Scientist: This site on a Streptomyces tetratricopeptide repeat protein mixes aromatic and aliphatic side chains with charged ones, mostly on helices. How does a nanobody cover the greasy patches while giving the charges partners?

The target: MPLAERALRIDEAAYGPDDPYVSFDLVALATVHADLGDYATAVPLIARALRIREAHYPPDHLYIGYALLFKAQALHALNDPSAGEPARRGADILHRQLGRTHPKTEDAFALADRLRG

The starting nanobody: QVQLQQSGGGLVQAGGSLRLSCAASGRTLIDFAVGWFRQAPGKEREFVGGITPIGGITTYADSVRGRFTISRDDAKATVYLQMNSLKPEDTAVYYCATAYSARRVTREEEYYIWGQGTQVTVSS

The predicted pose of the binder on its target:
Amino acid sequence: MPLAERALRIDEAAYGPDDPYVSFDLVALATVHADLGDYATAVPLIARALRIREAHYPPDHLYIGYALLFKAQALHALNDPSAGEPARRGADILHRQLGRTHPKTEDAFALADRLRG
Amino acid sequence: QVQLQQSGGGLVQAGGSLRLSCAASGRTLIDFAVGWFRQAPGKEREFVGGITPIGGITTYADSVRGRFTISRDDAKATVYLQMNSLKPEDTAVYYCATAYSARRVTREEEYYIWGQGTQVTVSS
């Protein structure tokens, strides 16, 4: 945990809080929190990473697609009904980029279908 | 629980080639810098090379530069270490790992999740 927080702080100081590399440090930190079951802390980190990526990448980029799916999974773990929208959008991105039969695309649609609610 | 699954390795004669693979179970490596390390018997673990997520920028230890190549296939969520012109001194257990930092790939303390290790043995 402290090493992931330190990596984020160093890169923010060196490159600015909105640099694309900061979005990757944010996902790494969110992953550590999620691995510990702390989805409440993971969600805002993923959301910030998404804001940075949406400012720097095309809206159908895999970096955005996978981050949306991560956000959906974290929200779902919190029983947050807003999980459906990022799941659907993430699945659509993976479909366009990887194709319908790719295992990650199939997993994404299965998640989106379960959260359609 | 995230685990890194390594494959490849084995015994090869000097001058030969091997390719090692590193993949994450249950998530993608697209967001992570990945590093390769090795540990020979009786020695400390050392950096071999690393690759960033943005732009696929690679860094190599001097001892392997020009012989080893790291690549990533983000669609398959896999990172590869291609080892060419192998020498007996390349004999070691090789590890892949994911970094906390997207940019700093050379320092072992920056790495979060480690693979199980793969033996590479180069005979003279």

Colleague: All structures and binding effects here are computed, not measured. Numbering runs sequentially along each chain, without an antibody scheme. Initially, CDR1 lies against target L62, Y63, Y66 and R53, and CDR2 against target P20, Y21 and F24. CDR3 reaches the target's N-terminal region, including D11 and D25. Each trial is compared with the template, the best design so far.

Scientist: If we introduce T28W+S101G, should the binder improve?

Colleague: No, expect a decline. In CDR1, W28 keeps threonine's contact with target Y66 and adds K104, while G101 removes a CDR3 hydroxyl near target D11. Elsewhere, binder I30 loses target L62 and binder R103 loses target Y15, which may outweigh the gain.

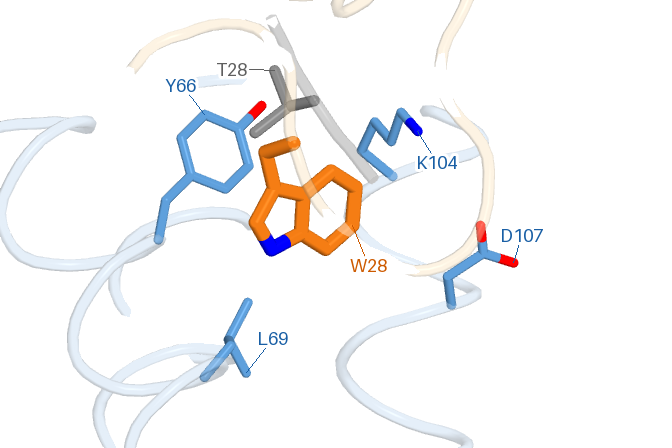
T28W beside target Y66 and K104, with the old side chain gray, the new one orange and target residues blue. Here and below, any dashes link polar atoms that lie close in one sampled model; the discussion ignores those that don't recur across predictions.

Scientist: How does D31G+I54L affect affinity?

Colleague: Predicted affinity falls sharply, and no reliable pose emerges. In the template, D31 forms a salt bridge with target R53, and I54 rests on target P20, Y21 and F24. Glycine cannot make that bridge, a plausible cause, though leucine's different branching could contribute.

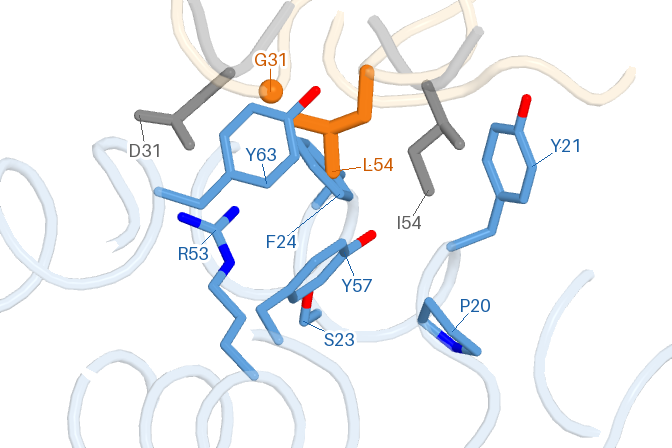
D31G+I54L laid onto the template's pose, near target Y21, F24 and R53.

Scientist: Would you expect T28S+S101A to help the binder engage?

Colleague: No, it should hinder engagement greatly, leaving the binding mode uncertain. Serine lacks the methyl that T28 can offer target Y66, and alanine lacks the hydroxyl of S101. But S101 only grazes the target, so the contacts hardly explain so large a drop.

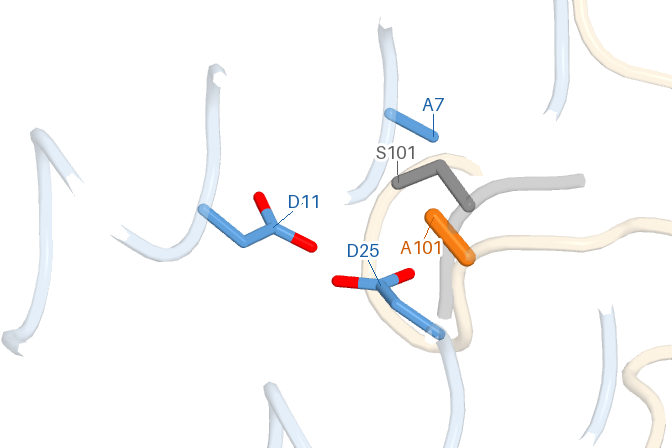
S101A near target A7, D11 and D25.

Scientist: True or false: F32W+Y100W makes a weaker binder.

Colleague: True, it is predicted to be far weaker, with no dependable pose. Binder F32 normally lies on target A28 and T31, and binder Y100 on target L3 and A4. These helix surfaces may lack room for the larger indole rings.

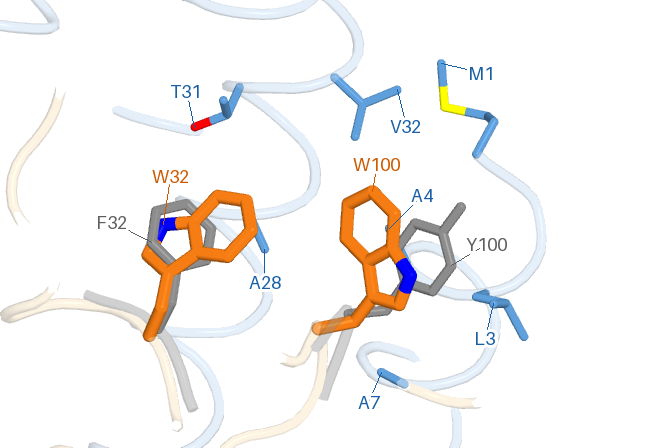
F32W+Y100W near target L3, A4, A28 and T31.

Scientist: True or false: with I54M+A102G, the binder no longer matches the template.

Colleague: False; it is predicted to bind better and becomes the template. Flexible M54 keeps isoleucine's packing on target P20, Y21 and F24 and extends to Y57. G102 gives up alanine's contacts with target Y21 and F24 but retains the backbone hydrogen bond to D25. Binder S101 now hydrogen-bonds to target D11, while binder R103 loses its bond to target Y15. Either mutation could be responsible.

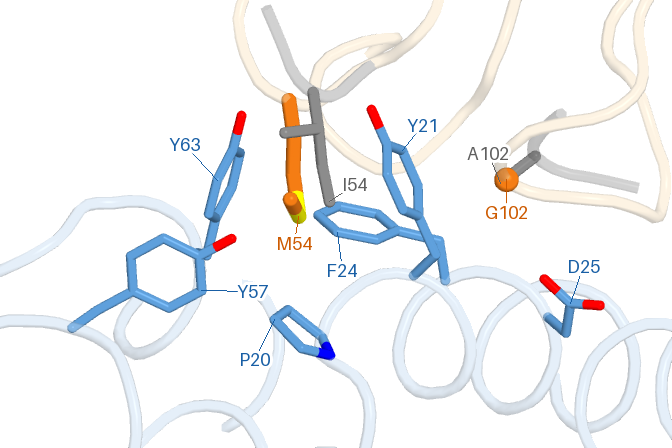
I54M+A102G among target Y21, F24, D25 and Y57.

Scientist: Does S101T+R104N leave affinity intact?

Colleague: No, computed affinity drops steeply. T101 loses serine's hydrogen bond to target D11. Short, neutral N104 replaces neither arginine's salt bridge to that aspartate nor its packing on target I10. Depriving the carboxylate of these partners probably hurts, and binder contacts with target L62, Y57 and H102 disappear too.

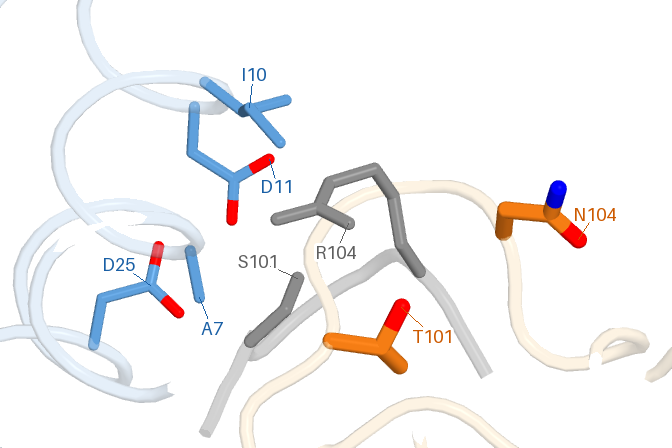
S101T+R104N near target I10 and D11.

Scientist: Should we expect an improvement from F32Y+M54P?

Colleague: No, expect a large decline, without a trustworthy pose. Tyrosine adds a hydroxyl to the ring lying on target A28. Proline lacks methionine's reach toward target Y57 and constrains the CDR2 backbone. Either could disturb the fit.

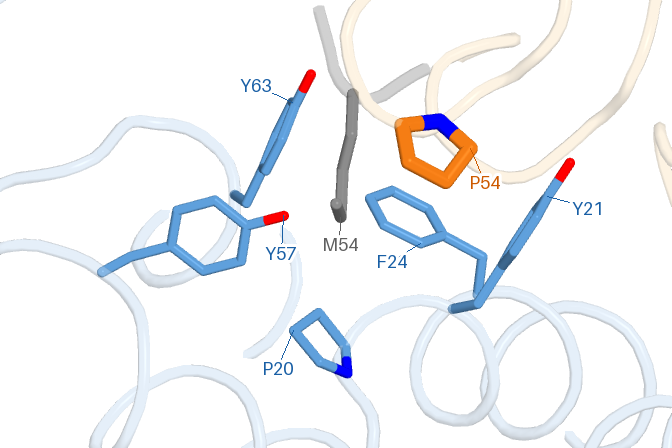
M54P near target P20, Y21, F24 and Y57.

Scientist: Evaluate the effect of A33G+Y100L on affinity.

Colleague: Predicted affinity increases, and both mutations carry forward. L100 keeps tyrosine's contacts with target L3 and A4 while giving up V32. A compact aliphatic group may suit that nonpolar patch better. Binder position 33 has no lasting target contact before or after, so any contribution is probably indirect.

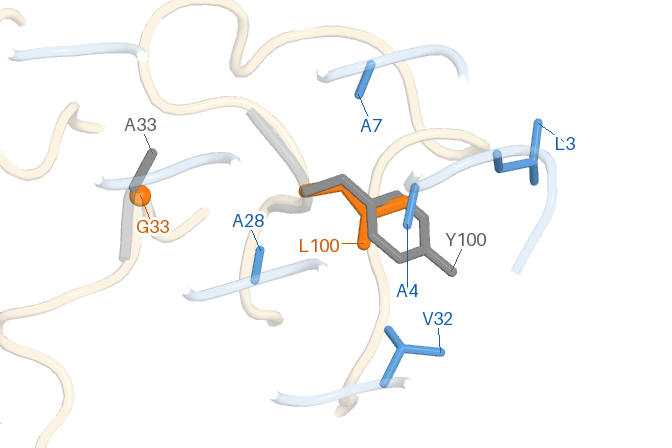
A33G+Y100L with target L3, A4 and V32.

Scientist: Would M54R+G102A help engagement?

Colleague: No, it should hinder it. R54 still covers target P20, Y21 and F24, but hydrogen-bonds to Y57 where methionine packs against it. A102 regains contact with target Y21 and keeps the bond to D25. Placing a charge among aromatics may carry a desolvation cost, or the restored methyl may restrict CDR3.

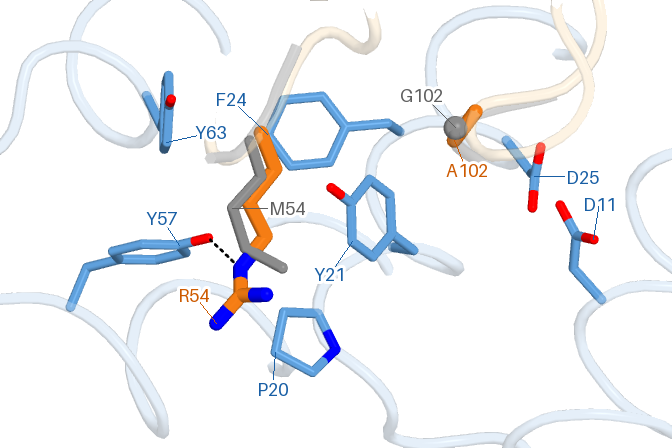
M54R+G102A near target Y21, F24, D25 and Y57.

Scientist: True or false: T106A+Y112F weakens binding.

Colleague: False, predicted binding strengthens, making this the template. In CDR3, F112 gives up tyrosine's hydrogen bond to target D35, stays on V32 and gains A28 and T31. Shedding the hydroxyl may let the ring settle against the helix. Binder position 106 stays out of steady contact, though an indirect effect remains possible.

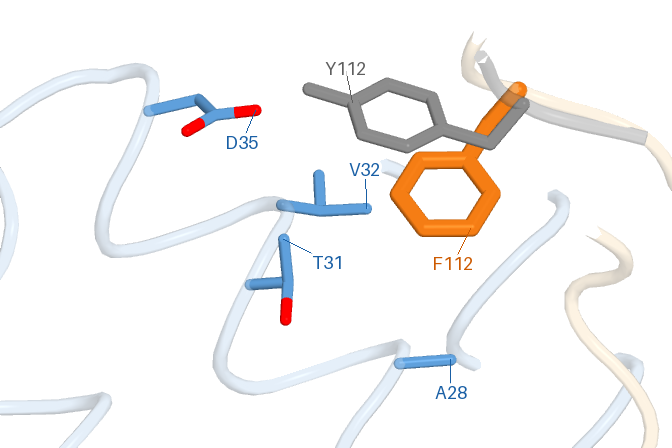
Y112F beside target A28, T31, V32 and D35.

Scientist: True or false: with T52Y+L100Y, the binder falls short of the template.

Colleague: True, it is expected to bind much less well. In CDR2, T52 brushes target Y21, whereas Y52 finds no steady partner. Y100 touches target L3 and A4, as leucine does. Binder M54 gains target Y63 and binder R103 pairs with target D19, but hydrogen bonds to target T31, Y21 and H102 vanish. The added bulk may shift the whole binder.

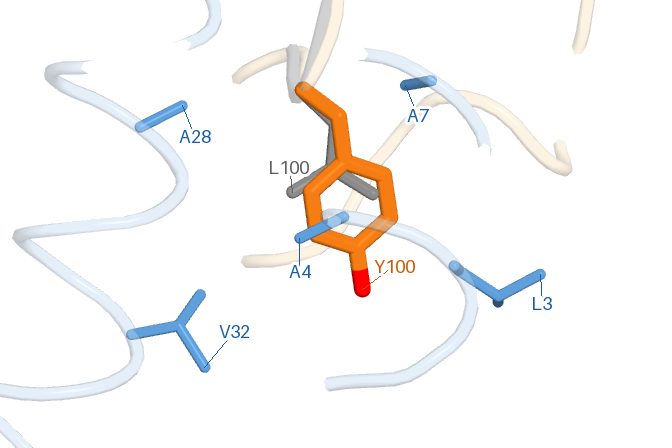
L100Y near target L3, A4 and V32.

Scientist: Is affinity preserved with F32L+L100Y?

Colleague: No, modelled affinity drops greatly. L32 keeps target A28 but loses phenylalanine's contact with T31, while Y100 adds target V32. Binder M54 also loses target Y57 and its backbone bond to Y21. Restoring tyrosine again accompanies a decline, although never as the only mutation.

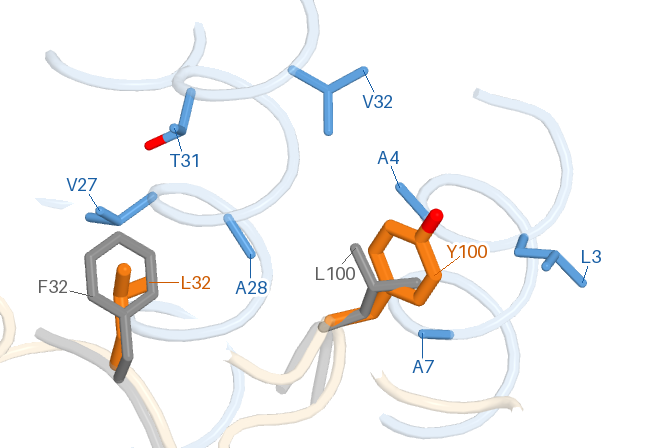
F32L+L100Y near target L3, A28, T31 and V32.

Scientist: If we introduce T28L+I113L, should binding improve?

Colleague: No, expect a decline. L28 keeps target Y66 and adds K104, and CDR3 position 113 is marginal with either side chain, close to target D35. The contacts offer no clear explanation.

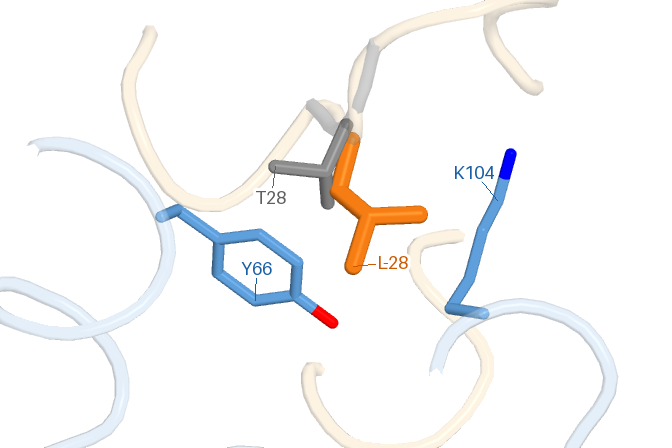
T28L beside target Y66 and K104.

Scientist: What does T28W+A99S do to affinity?

Colleague: It decreases in the predictions. W28 reaches beyond target Y66 to H102 and K104, while S99, like alanine, only skims target A28. Larger residues at binder position 28 keep adding contacts without an overall benefit. Perhaps threonine's small, branched shape suits CDR1, though the accompanying mutations cloud that inference.

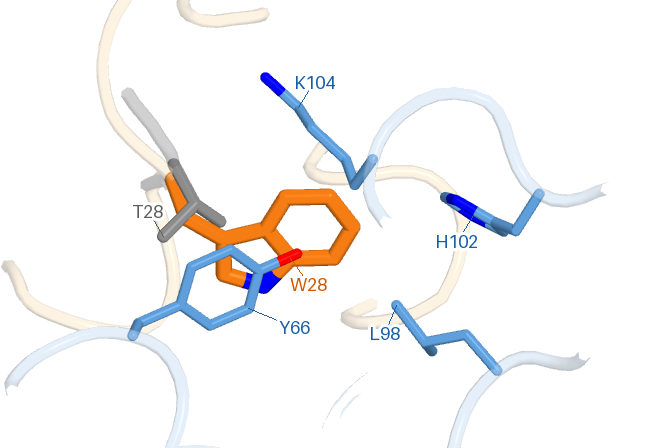
T28W with target Y66, L98, H102 and K104.

Scientist: Would you expect I30M+R103M to help?

Colleague: No, it should hinder engagement severely, and no convincing pose is found. Binder I30 normally nestles against target L62, Y63 and Y66, and binder R103 lies on target Y15 and Y21. Methionine lacks both isoleucine's branching and arginine's flat cationic group, which suits aromatic rings. Either loss could matter.

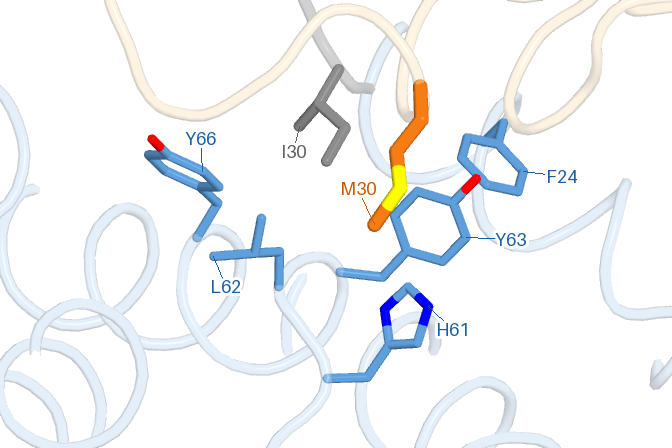
I30M laid onto the template's pose, near target L62, Y63 and Y66.

Scientist: True or false: D31S+E109I makes binding weaker.

Colleague: True, far weaker by prediction, with the pose unresolved. Serine cannot replace the salt bridge from D31 to target R53, whereas E109 in CDR3 only borders target L3. This echoes the trial containing D31G and suggests that the charge matters, though neither isolates it.

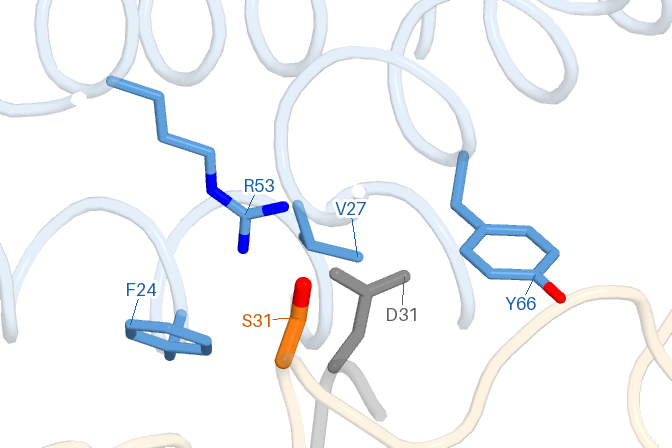
D31S laid onto the template's pose, near target V27 and R53.

Scientist: Which design comes out best overall?

Colleague: The one carrying A33G+I54M+Y100L+A102G+T106A+Y112F. It is predicted to bind far better than the starting nanobody, with a confidently modelled interface.

Its sequence: QVQLQQSGGGLVQAGGSLRLSCAASGRTLIDFGVGWFRQAPGKEREFVGGITPMGGITTYADSVRGRFTISRDDAKATVYLQMNSLKPEDTAVYYCATALSGRRVAREEEYFIWGQGTQVTVSS

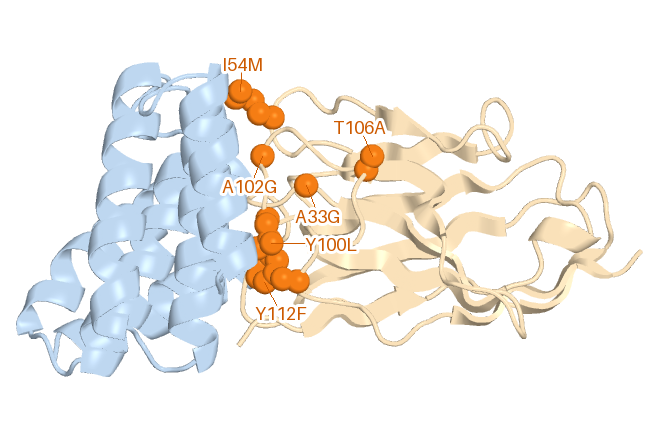
The final complex, with the target pale blue, the binder pale orange and side chains that differ from the start as orange spheres.

Scientist: So what does this target want from a binder?

Colleague: The predictions favor nonpolar side chains of the right size. On the binder, that means branched I30 against target L62, Y63 and Y66, flexible M54 across target P20, Y21, F24 and Y57, and compact L100 on target L3 and A4. Plain phenyl rings at binder positions 32 and 112 suit the helix around target A28 and T31.

They also favor partners for the target's charges: binder D31 for target R53, binder S101 and R104 for target D11, and the backbone of binder G102 for target D25. Keep binder T28 by target Y66, and binder R103 along target Y15 and Y21.

Since the mutations come in pairs, each preference is an inference. Still, the predictions argue against removing those salt bridges, adding bulk at binder positions 28, 32, 52 or 100, and putting proline or a positive charge at 54. Extra contacts alone do not make a better predicted binder.